This site on glutaredoxin asks a binder to cover a small nonpolar patch while satisfying the polar groups around it. Leucine and isoleucine side chains lie among threonines, asparagines and charged residues, which are costly to strip of water unless they find new partners.

Target sequence: MTETVKVTITQFKWAGKLGPFRIKTTCNECDLTTTILNGLMVNELKDKNVDLEIKPWLDNLFYCLLRGAWHAPIVMVNGKKFHQFSYRQPLFNKQKLLELVDSLGKEG

Starting nanobody (VHH): QVQLVESGGGLVQPGGRLRLSCAASGFTFSKNPMQWYRQSPGTERELVAAISSDGSLADYGDSVKGRFTISRDNAKTTVYLEMNSLKPEDTATYYCSADEDYEEYWGRGTQVTVSS

Here is the predicted structure of the unmutated complex.
């Protein structure tokens, strides 16, 4: 077994349906997180077995809440919360994400 | 037509300073985060700095944190990278990047060489 295991990174943004309204704008932290993740996918992660998904948090509310994720931007790796916004740490740690992806890719 | 044009690169001695500029056009600059990447020969591109659309939030690669500062002027549609305490390891081609409608756009790059 020499194949790397696929790793899925999922970001949830402040967006989606709230009652009868659809929230179309998102937060600066969410947009910056998306931009950084897109950059990683075409650079640091380009030769790795990694998928990136960007989803609206409000359309995935129960899924996220069951995983302890209640404040966008949220970053999950293989369905497990890696980071969510806090005032102390508004953005995910890039080096730790890269280390986690490498570790998970080897566990195949 | 998205266009990103980097400038301000050059040859500088260790410990020196440079300021890179990236003039942007063809998209709504004030609504898009901006990034700087760099690449040395034989290596992968690496993230140097990123800045939110309104400039209120920035993030940096570990190797440049404390030495480099990203900023933007939305009226001039320009993003900047102030580079201080330059080291030979900072020698690279520096690229400006924007993400617009789920497409990433890249400039042609500007060369920074740190050598005595």
């Amino acid at each position: 077994m020499t194949e790397t295991v696929k790793v899925t990174i999922t970001q949830f943004k402040w967006a989606g349906k709230l009652g009868p309204f659809r929230i179309k704008t998102t937060c600066n932290e969410c947009d910056l997180t998306t931009t950084i993740l897109n950059g990683l996918m075409v650079n640091e992660l380009k030769d790795k077995n990694v998928d990136l998904e960007i989803k609206p948090w409000l359309d995935n509310l129960f899924y996220c809440l069951l995983r302890g994720a209640w404040h966008a931007p949220i970053v999950m790796v293989n369905g497990k919360k890696f980071h969510q916004f806090s005032y102390r740490q508004p953005l995910f740690n890039k080096q730790k994400l890269l280390e986690l992806v490498d570790s998970l890719g080897k566990e195949g | 037509q998205v266009q990103l044009v980097e400038s301000g690169g050059g040859l500088v001695q260790p410990g020196g300073r440079l300021r890179l500029s990236c003039a942007a056009s063809g998209f709504t600059f004030s609504k898009n985060p901006m990034q700087w990447y760099r690449q040395s020969p034989g290596t992968e591109r690496e993230l140097v700095a990123a800045i939110s659309s309104d400039g209120s939030l920035a993030d940096y690669g570990d190797s440049v944190k404390g030495r480099f500062t990203i900023s933007r002027d939305n009226a001039k549609t320009t993003v900047y990278l102030e580079m201080n305490s330059l080291k030979p390891e900072d020698t690279a081609t520096y690229y400006c990047s924007a993400d617009e409608d789920y497409e990433e756009y890249w400039g042609r790059g500007t060369q920074v060489t740190v050598s005595s």

Numbering is sequential along each chain and follows no antibody scheme. All structures and binding outcomes here come from computation, and none has been measured. Each mutant alters the running best, initially the starting nanobody, mainly in its binding loops, CDR1 to CDR3.

## Mutant 1: positions 52 and 104

After serine 52 to threonine and glutamate 104 to serine, predicted binding is far worse than that of the running best. Ser52 grazes target Asn28 and Leu32, while Glu104 hydrogen-bonds to the backbone of target Gly39 and rests against Val42. Serine may be too short to replace glutamate, but the mutant cannot be placed reliably.

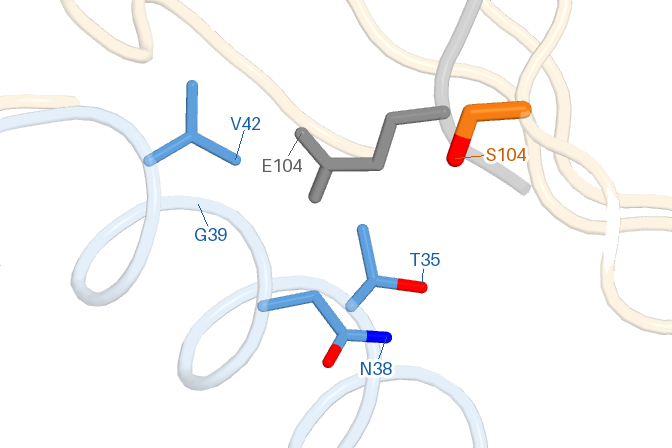
Glutamate 104 to serine, with the old side chain gray, the new one orange, and target Thr35, Asn38, Gly39 and Val42 blue. Each close-up shows one of several predicted models, with close polar atoms joined by dashes; a bond that most other predictions lack is treated as absent in the text.

## Mutant 2: positions 33 and 58

In the modelled complex, the mutant with proline 33 to threonine and alanine 58 to threonine binds less favorably than the running best. Pro33 lies against target Asp31, Leu32 and Thr35, whereas Ala58 has no stable contact. The new arrangement is uncertain, and either substitution could be responsible.

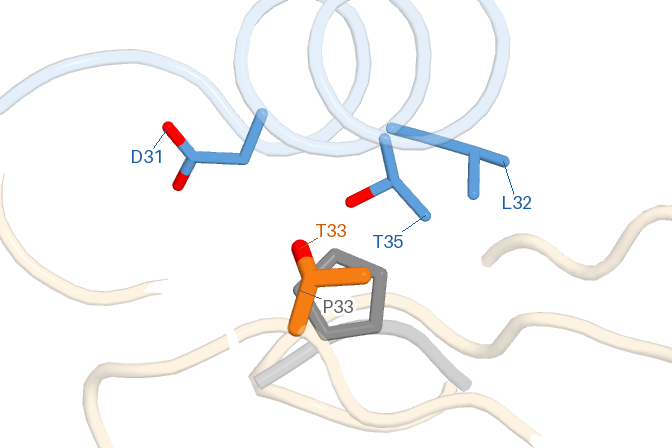
Proline 33 to threonine beside target Asp31, Leu32 and Thr35.

## Mutant 3: positions 50 and 53

Alanine 50 to leucine with serine 53 to tyrosine greatly weakens predicted binding. Ala50 sits against target Ile36, and Ser53 brushes target Asn28. Both replacements are larger, so crowding may explain why no clear binding mode emerges.

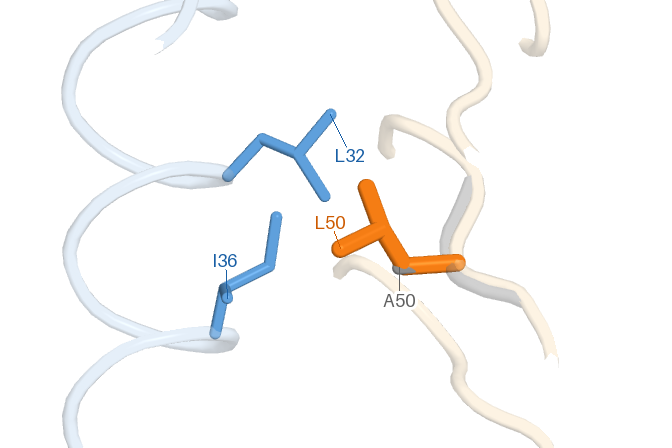
Alanine 50 to leucine, overlaid on the earlier pose, near target Leu32 and Ile36.

## Mutant 4: positions 54 and 59

If aspartate 54 to glycine and aspartate 59 to glutamate are applied, binding is expected to fall sharply. Asp54 hydrogen-bonds to target Asn28, and Asp59 contacts target Leu91. Glycine cannot offer a side-chain hydrogen bond and glutamate moves its charge outward, though the resulting contacts are unresolved.

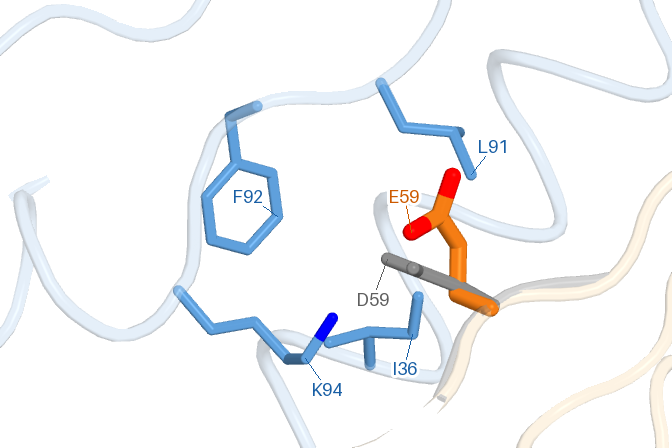
Aspartate 59 to glutamate, overlaid on the earlier pose, near target Ile36, Leu91 and Lys94.

## Mutant 5: positions 54 and 103

Next come aspartate 54 to serine and glutamate 103 to arginine. Computed affinity worsens greatly. Glu103 has no consistent partner, which casts suspicion on shortening Asp54, the partner of target Asn28. Without a dependable structure, however, the charge reversal remains a possible cause.

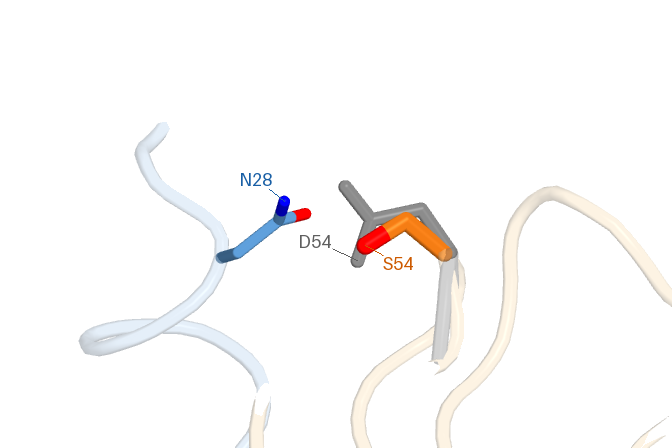
Aspartate 54 to serine, overlaid on the earlier pose, beside target Asn28.

## Mutant 6: positions 33 and 100

With proline 33 to threonine and glutamate 100 to arginine, predicted affinity is far higher than that of the running best, and both substitutions carry forward. Thr33 keeps proline's contacts with target Leu32 and Thr35 but leaves Asp31. Position 100 has no stable contact before or after.

The whole nanobody shifts. Its framework residues Glu44 and Leu47 meet target Lys46 and Gly39 respectively, and its Arg45 backbone hydrogen-bonds to target Asn43. Packing is lost between binder Leu47, Ala50 and Asp59 and target Lys94, Ile36 and Leu91, in that order. The gain may come from this repositioning. Thr33 also appears in mutant 2, so it does not guarantee improvement.

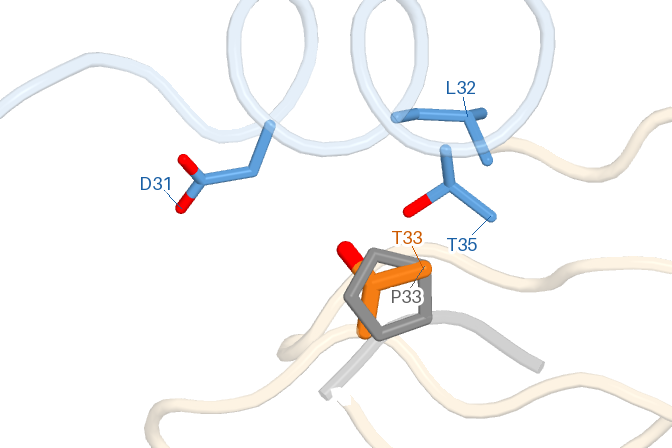
Proline 33 to threonine with target Asp31, Leu32 and Thr35.

## Mutant 7: positions 50 and 52

After alanine 50 to phenylalanine and serine 52 to valine, modelled binding is much worse than that of the running best. Ala50 lightly touches target Leu32 and Thr35, as Ser52 does Asn28 and Leu32. The mutant has no settled placement, suggesting that light contact need not mean spare room.

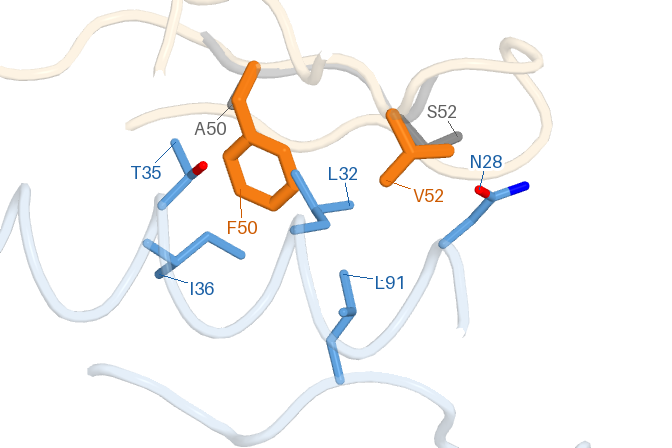
Alanine 50 to phenylalanine and serine 52 to valine, overlaid on the earlier pose, near target Asn28, Leu32 and Thr35.

## Mutant 8: positions 53 and 59

In the computed complex, the mutant with serine 53 to arginine and aspartate 59 to leucine binds far less favorably. Ser53 hydrogen-bonds to target Asn28, while Asp59 touches target Ile36 and forms a salt bridge with Lys94. Leucine cannot keep that charge pair, a plausible cause, although the new geometry is uncertain.

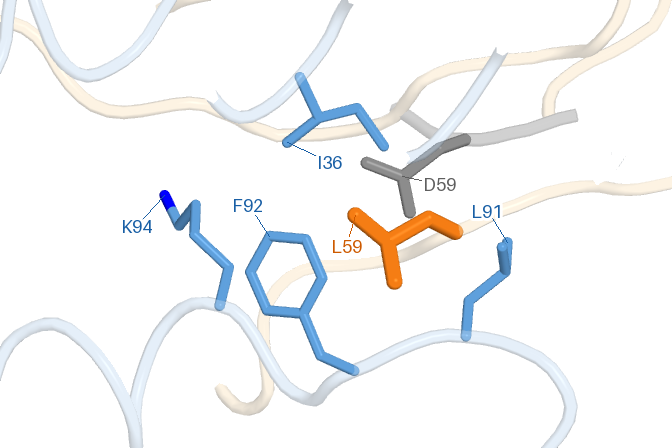
Aspartate 59 to leucine near target Ile36, Leu91 and Lys94.

## Mutant 9: positions 52 and 99

Serine 52 to leucine with aspartate 99 to glutamine severely weakens predicted binding. Ser52 only skims target Asn28 and Leu32, and Asp99 skims target Thr35 and Asn38. No trustworthy pose results, perhaps because leucine is too bulky at position 52.

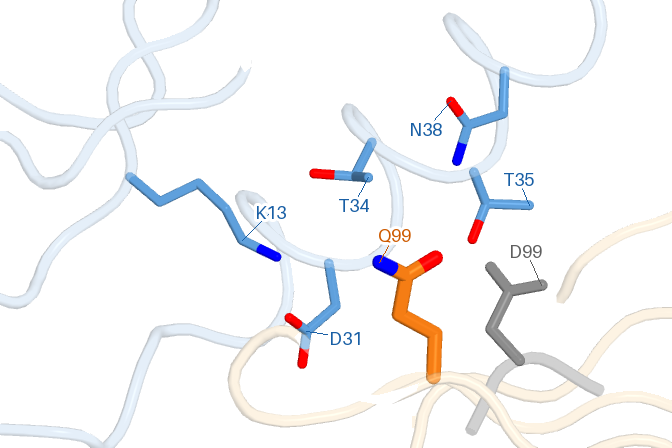
Aspartate 99 to glutamine near target Asp31, Thr34, Thr35 and Asn38.

## Mutant 10: positions 51 and 58

If isoleucine 51 to valine and alanine 58 to valine are applied, binding is expected to go down. Both positions keep their faint contact with target Leu32, and position 58 also with Leu91. Binder Leu57 loses its packing against target Pro90, so the cost may be indirect.

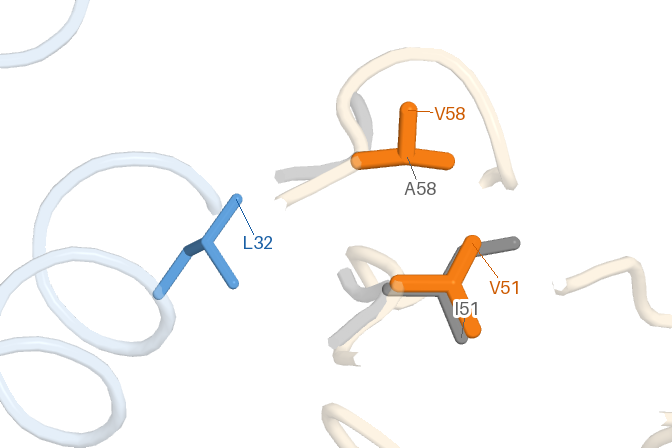
Isoleucine 51 to valine and alanine 58 to valine near target Leu32.

## Mutant 11: positions 33 and 104

This mutant combines threonine 33 to proline with glutamate 104 to glutamine. Computed affinity drops steeply. Pro33 regains target Asp31, and Gln104 rests on target Val42, where glutamate only grazed Asn38. Binder Leu57 moves from target Pro90 to Leu91, and binder Asp99 hydrogen-bonds to Asn38. These gains apparently cannot offset losing the Glu44 salt bridge to target Lys46 and the Arg45 backbone bond to target Asn43.

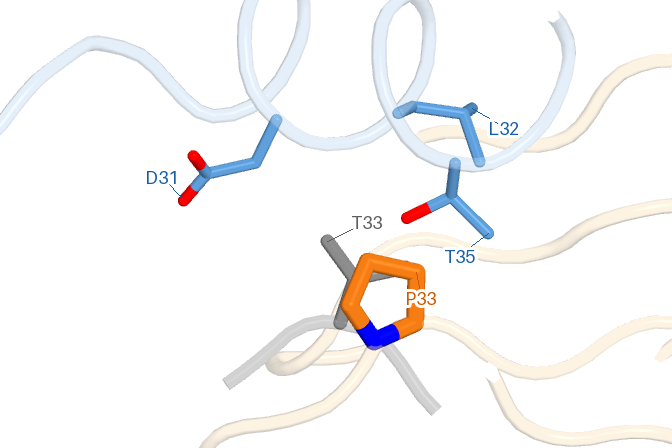
Threonine 33 to proline beside target Asp31, Leu32 and Thr35.

## Mutant 12: positions 51 and 54

With isoleucine 51 to glutamate and aspartate 54 to serine, predicted affinity is far lower than that of the running best. Ile51 hardly reaches target Leu32, but this position usually faces a nanobody's core, where charge is unwelcome. Serine may also weaken the bond from position 54 to target Asn28. The pose is too uncertain to distinguish these explanations.

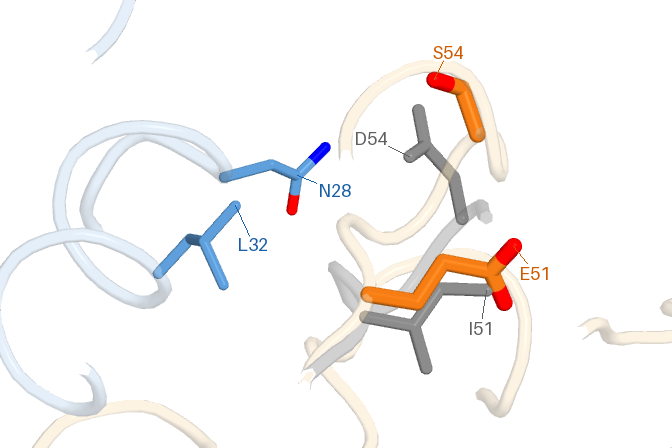
Isoleucine 51 to glutamate and aspartate 54 to serine near target Asn28 and Leu32.

## Mutant 13: positions 35 and 50

After glutamine 35 to histidine and alanine 50 to phenylalanine, modelled binding is far worse. Binder Gln35 lies against target Thr35, with Ala50 just reaching that residue and Leu32. Two rigid rings may overfill this space, and no convincing complex emerges.

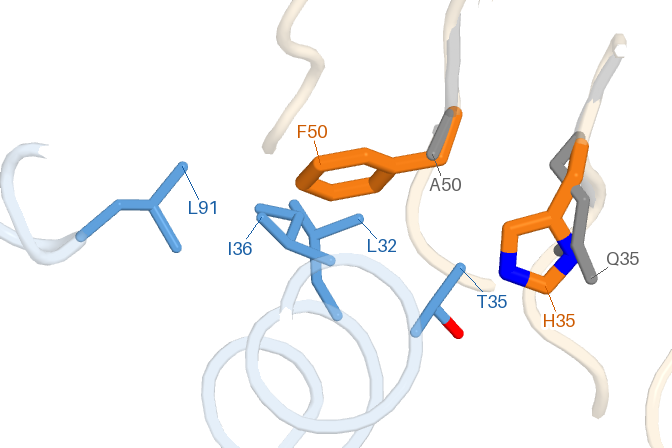
Glutamine 35 to histidine and alanine 50 to phenylalanine, overlaid on the earlier pose, near target Leu32, Thr35 and Ile36.

## Mutant 14: positions 51 and 59

In the model, the mutant with isoleucine 51 to asparagine and aspartate 59 to glutamate binds much less favorably. Its contacts cannot be assigned. Glutamate keeps the charge but may fit poorly against target Ile36 and Lys94, while replacing Ile51, only marginally in contact with target Leu32, could unsettle CDR2.

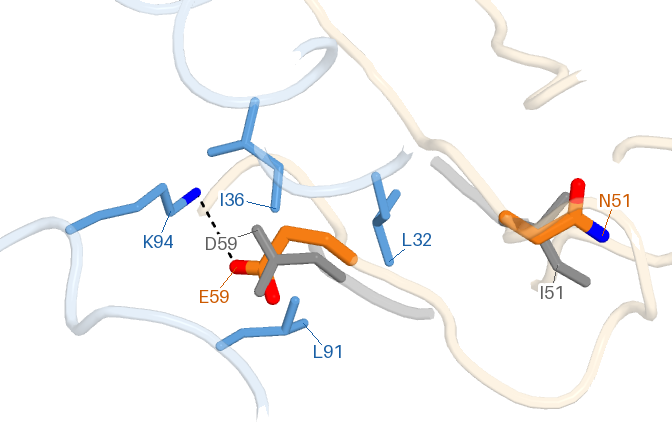
Isoleucine 51 to asparagine and aspartate 59 to glutamate near target Leu32, Ile36 and Lys94.

## Mutant 15: positions 52 and 104

Serine 52 to glycine with glutamate 104 to asparagine greatly weakens computed binding. Position 52 still brushes target Asn28 and Leu32, while position 104 loses its slight contact with target Asn38. The binder's Ser53 backbone gains a hydrogen bond to Asn28, but Glu44 loses its salt bridge to target Lys46. Mutant 11 loses the same bridge, hinting that changes at position 104 affect the framework's fit.

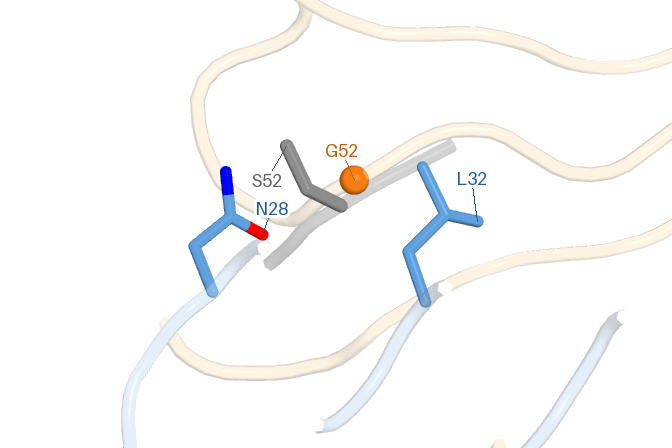
Serine 52 to glycine beside target Asn28 and Leu32.

## Mutant 16: positions 53 and 99

If serine 53 to arginine and aspartate 99 to phenylalanine are applied, binding is expected to go up, and both join the running best. Where Ser53 bonds only to target Asn28, Arg53 lies along Thr26 and Asn28, hydrogen-bonds to the Thr26 backbone, and holds Asn28 through its own backbone. Phe99 trades faint contacts with target Thr35 and Asn38 for packing against Asp31 and Thr34.

Binder Ser52 also gains a hydrogen bond to Asn28, Thr33 moves from target Thr35 to Asp31, and Leu47 picks up Thr35. Longer reach and less negative charge near Asp31 may both help, but neither substitution is tested alone.

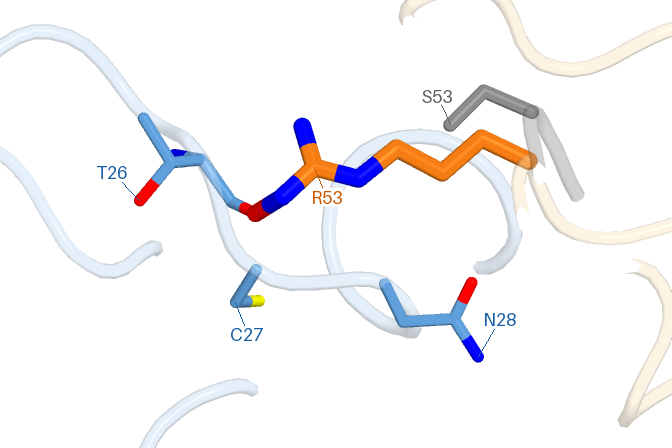
Serine 53 to arginine beside target Thr26, Cys27 and Asn28.

## Mutant 17: positions 33 and 101

Here the substitutions are threonine 33 to isoleucine and aspartate 101 to isoleucine. Predicted affinity worsens sharply. Thr33 contacts target Asp31 and Leu32, while Asp101 forms a salt bridge with target Lys13 and a backbone hydrogen bond to Asp31. Losing the charge pair may contribute, though the mutant has no reliable placement.

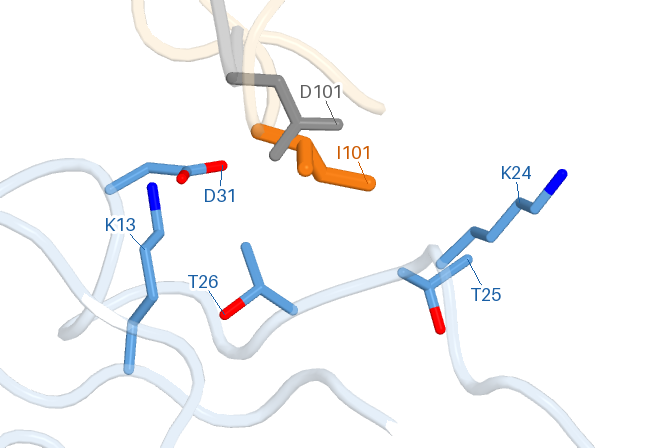
Aspartate 101 to isoleucine near target Lys13, Thr26 and Asp31.

## Mutant 18: positions 52 and 53

With serine 52 to glutamine and arginine 53 to lysine, modelled affinity is far lower than that of the running best. Gln52 still touches target Asn28 but hydrogen-bonds to Glu29 instead, and Lys53 retains only packing against Asn28. Binder Asp101 gains a bond to the target Thr26 backbone, while Thr33 leaves target Asp31. Binder Ser56 and the Asp54 backbone also lose their bonds to Asn28, so the erosion of that network is a likely cause.

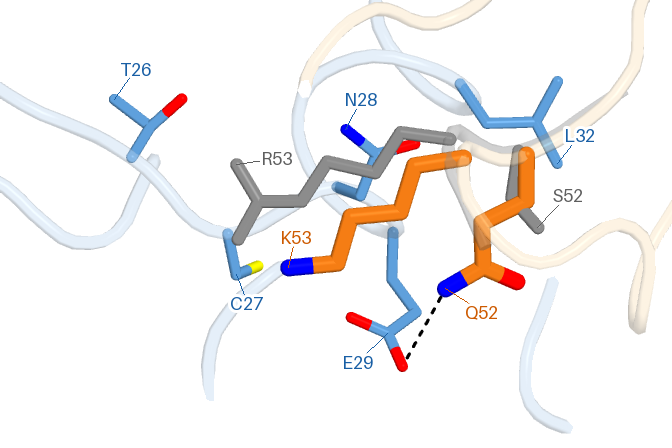
Serine 52 to glutamine and arginine 53 to lysine near target Thr26, Asn28 and Glu29.

## What the target favors

The best predicted design is mutant 16, carrying proline 33 to threonine, serine 53 to arginine, aspartate 99 to phenylalanine and glutamate 100 to arginine. Its computed binding is far better than the starting nanobody's, with moderate confidence in the interface.

Final sequence: QVQLVESGGGLVQPGGRLRLSCAASGFTFSKNTMQWYRQSPGTERELVAAISRDGSLADYGDSVKGRFTISRDNAKTTVYLEMNSLKPEDTATYYCSAFRDYEEYWGRGTQVTVSS

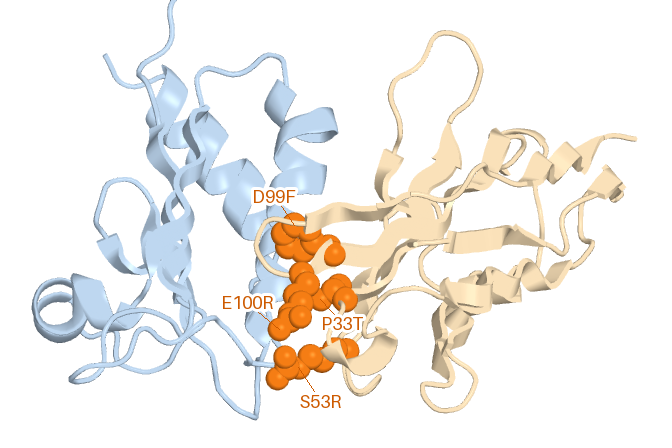
The final complex, with the target pale blue, the binder pale orange, and side chains that differ from the start as orange spheres.

The predictions favor a hydrogen-bond network around target Asn28, supplied by binder Ser52, Arg53, Asp54 and Ser56, with arginine reaching on to target Thr26. They favor aspartates at binder positions 59 and 101, opposite target Lys94 and Lys13. The target helix is covered by the binder's compact Thr33, polar Gln35, aliphatic Leu47 and Leu57, and aromatic Phe99. Arg100 accompanies the large gain without a direct contact to explain it.

The predictions disfavor mutants that enlarge binder Ala50, replace Ile51, Ser52 or Glu104, or alter the aspartates at 54, 59 or 101, even conservatively where that is tried. Because every mutant carries two substitutions, these preferences for individual positions remain inferences.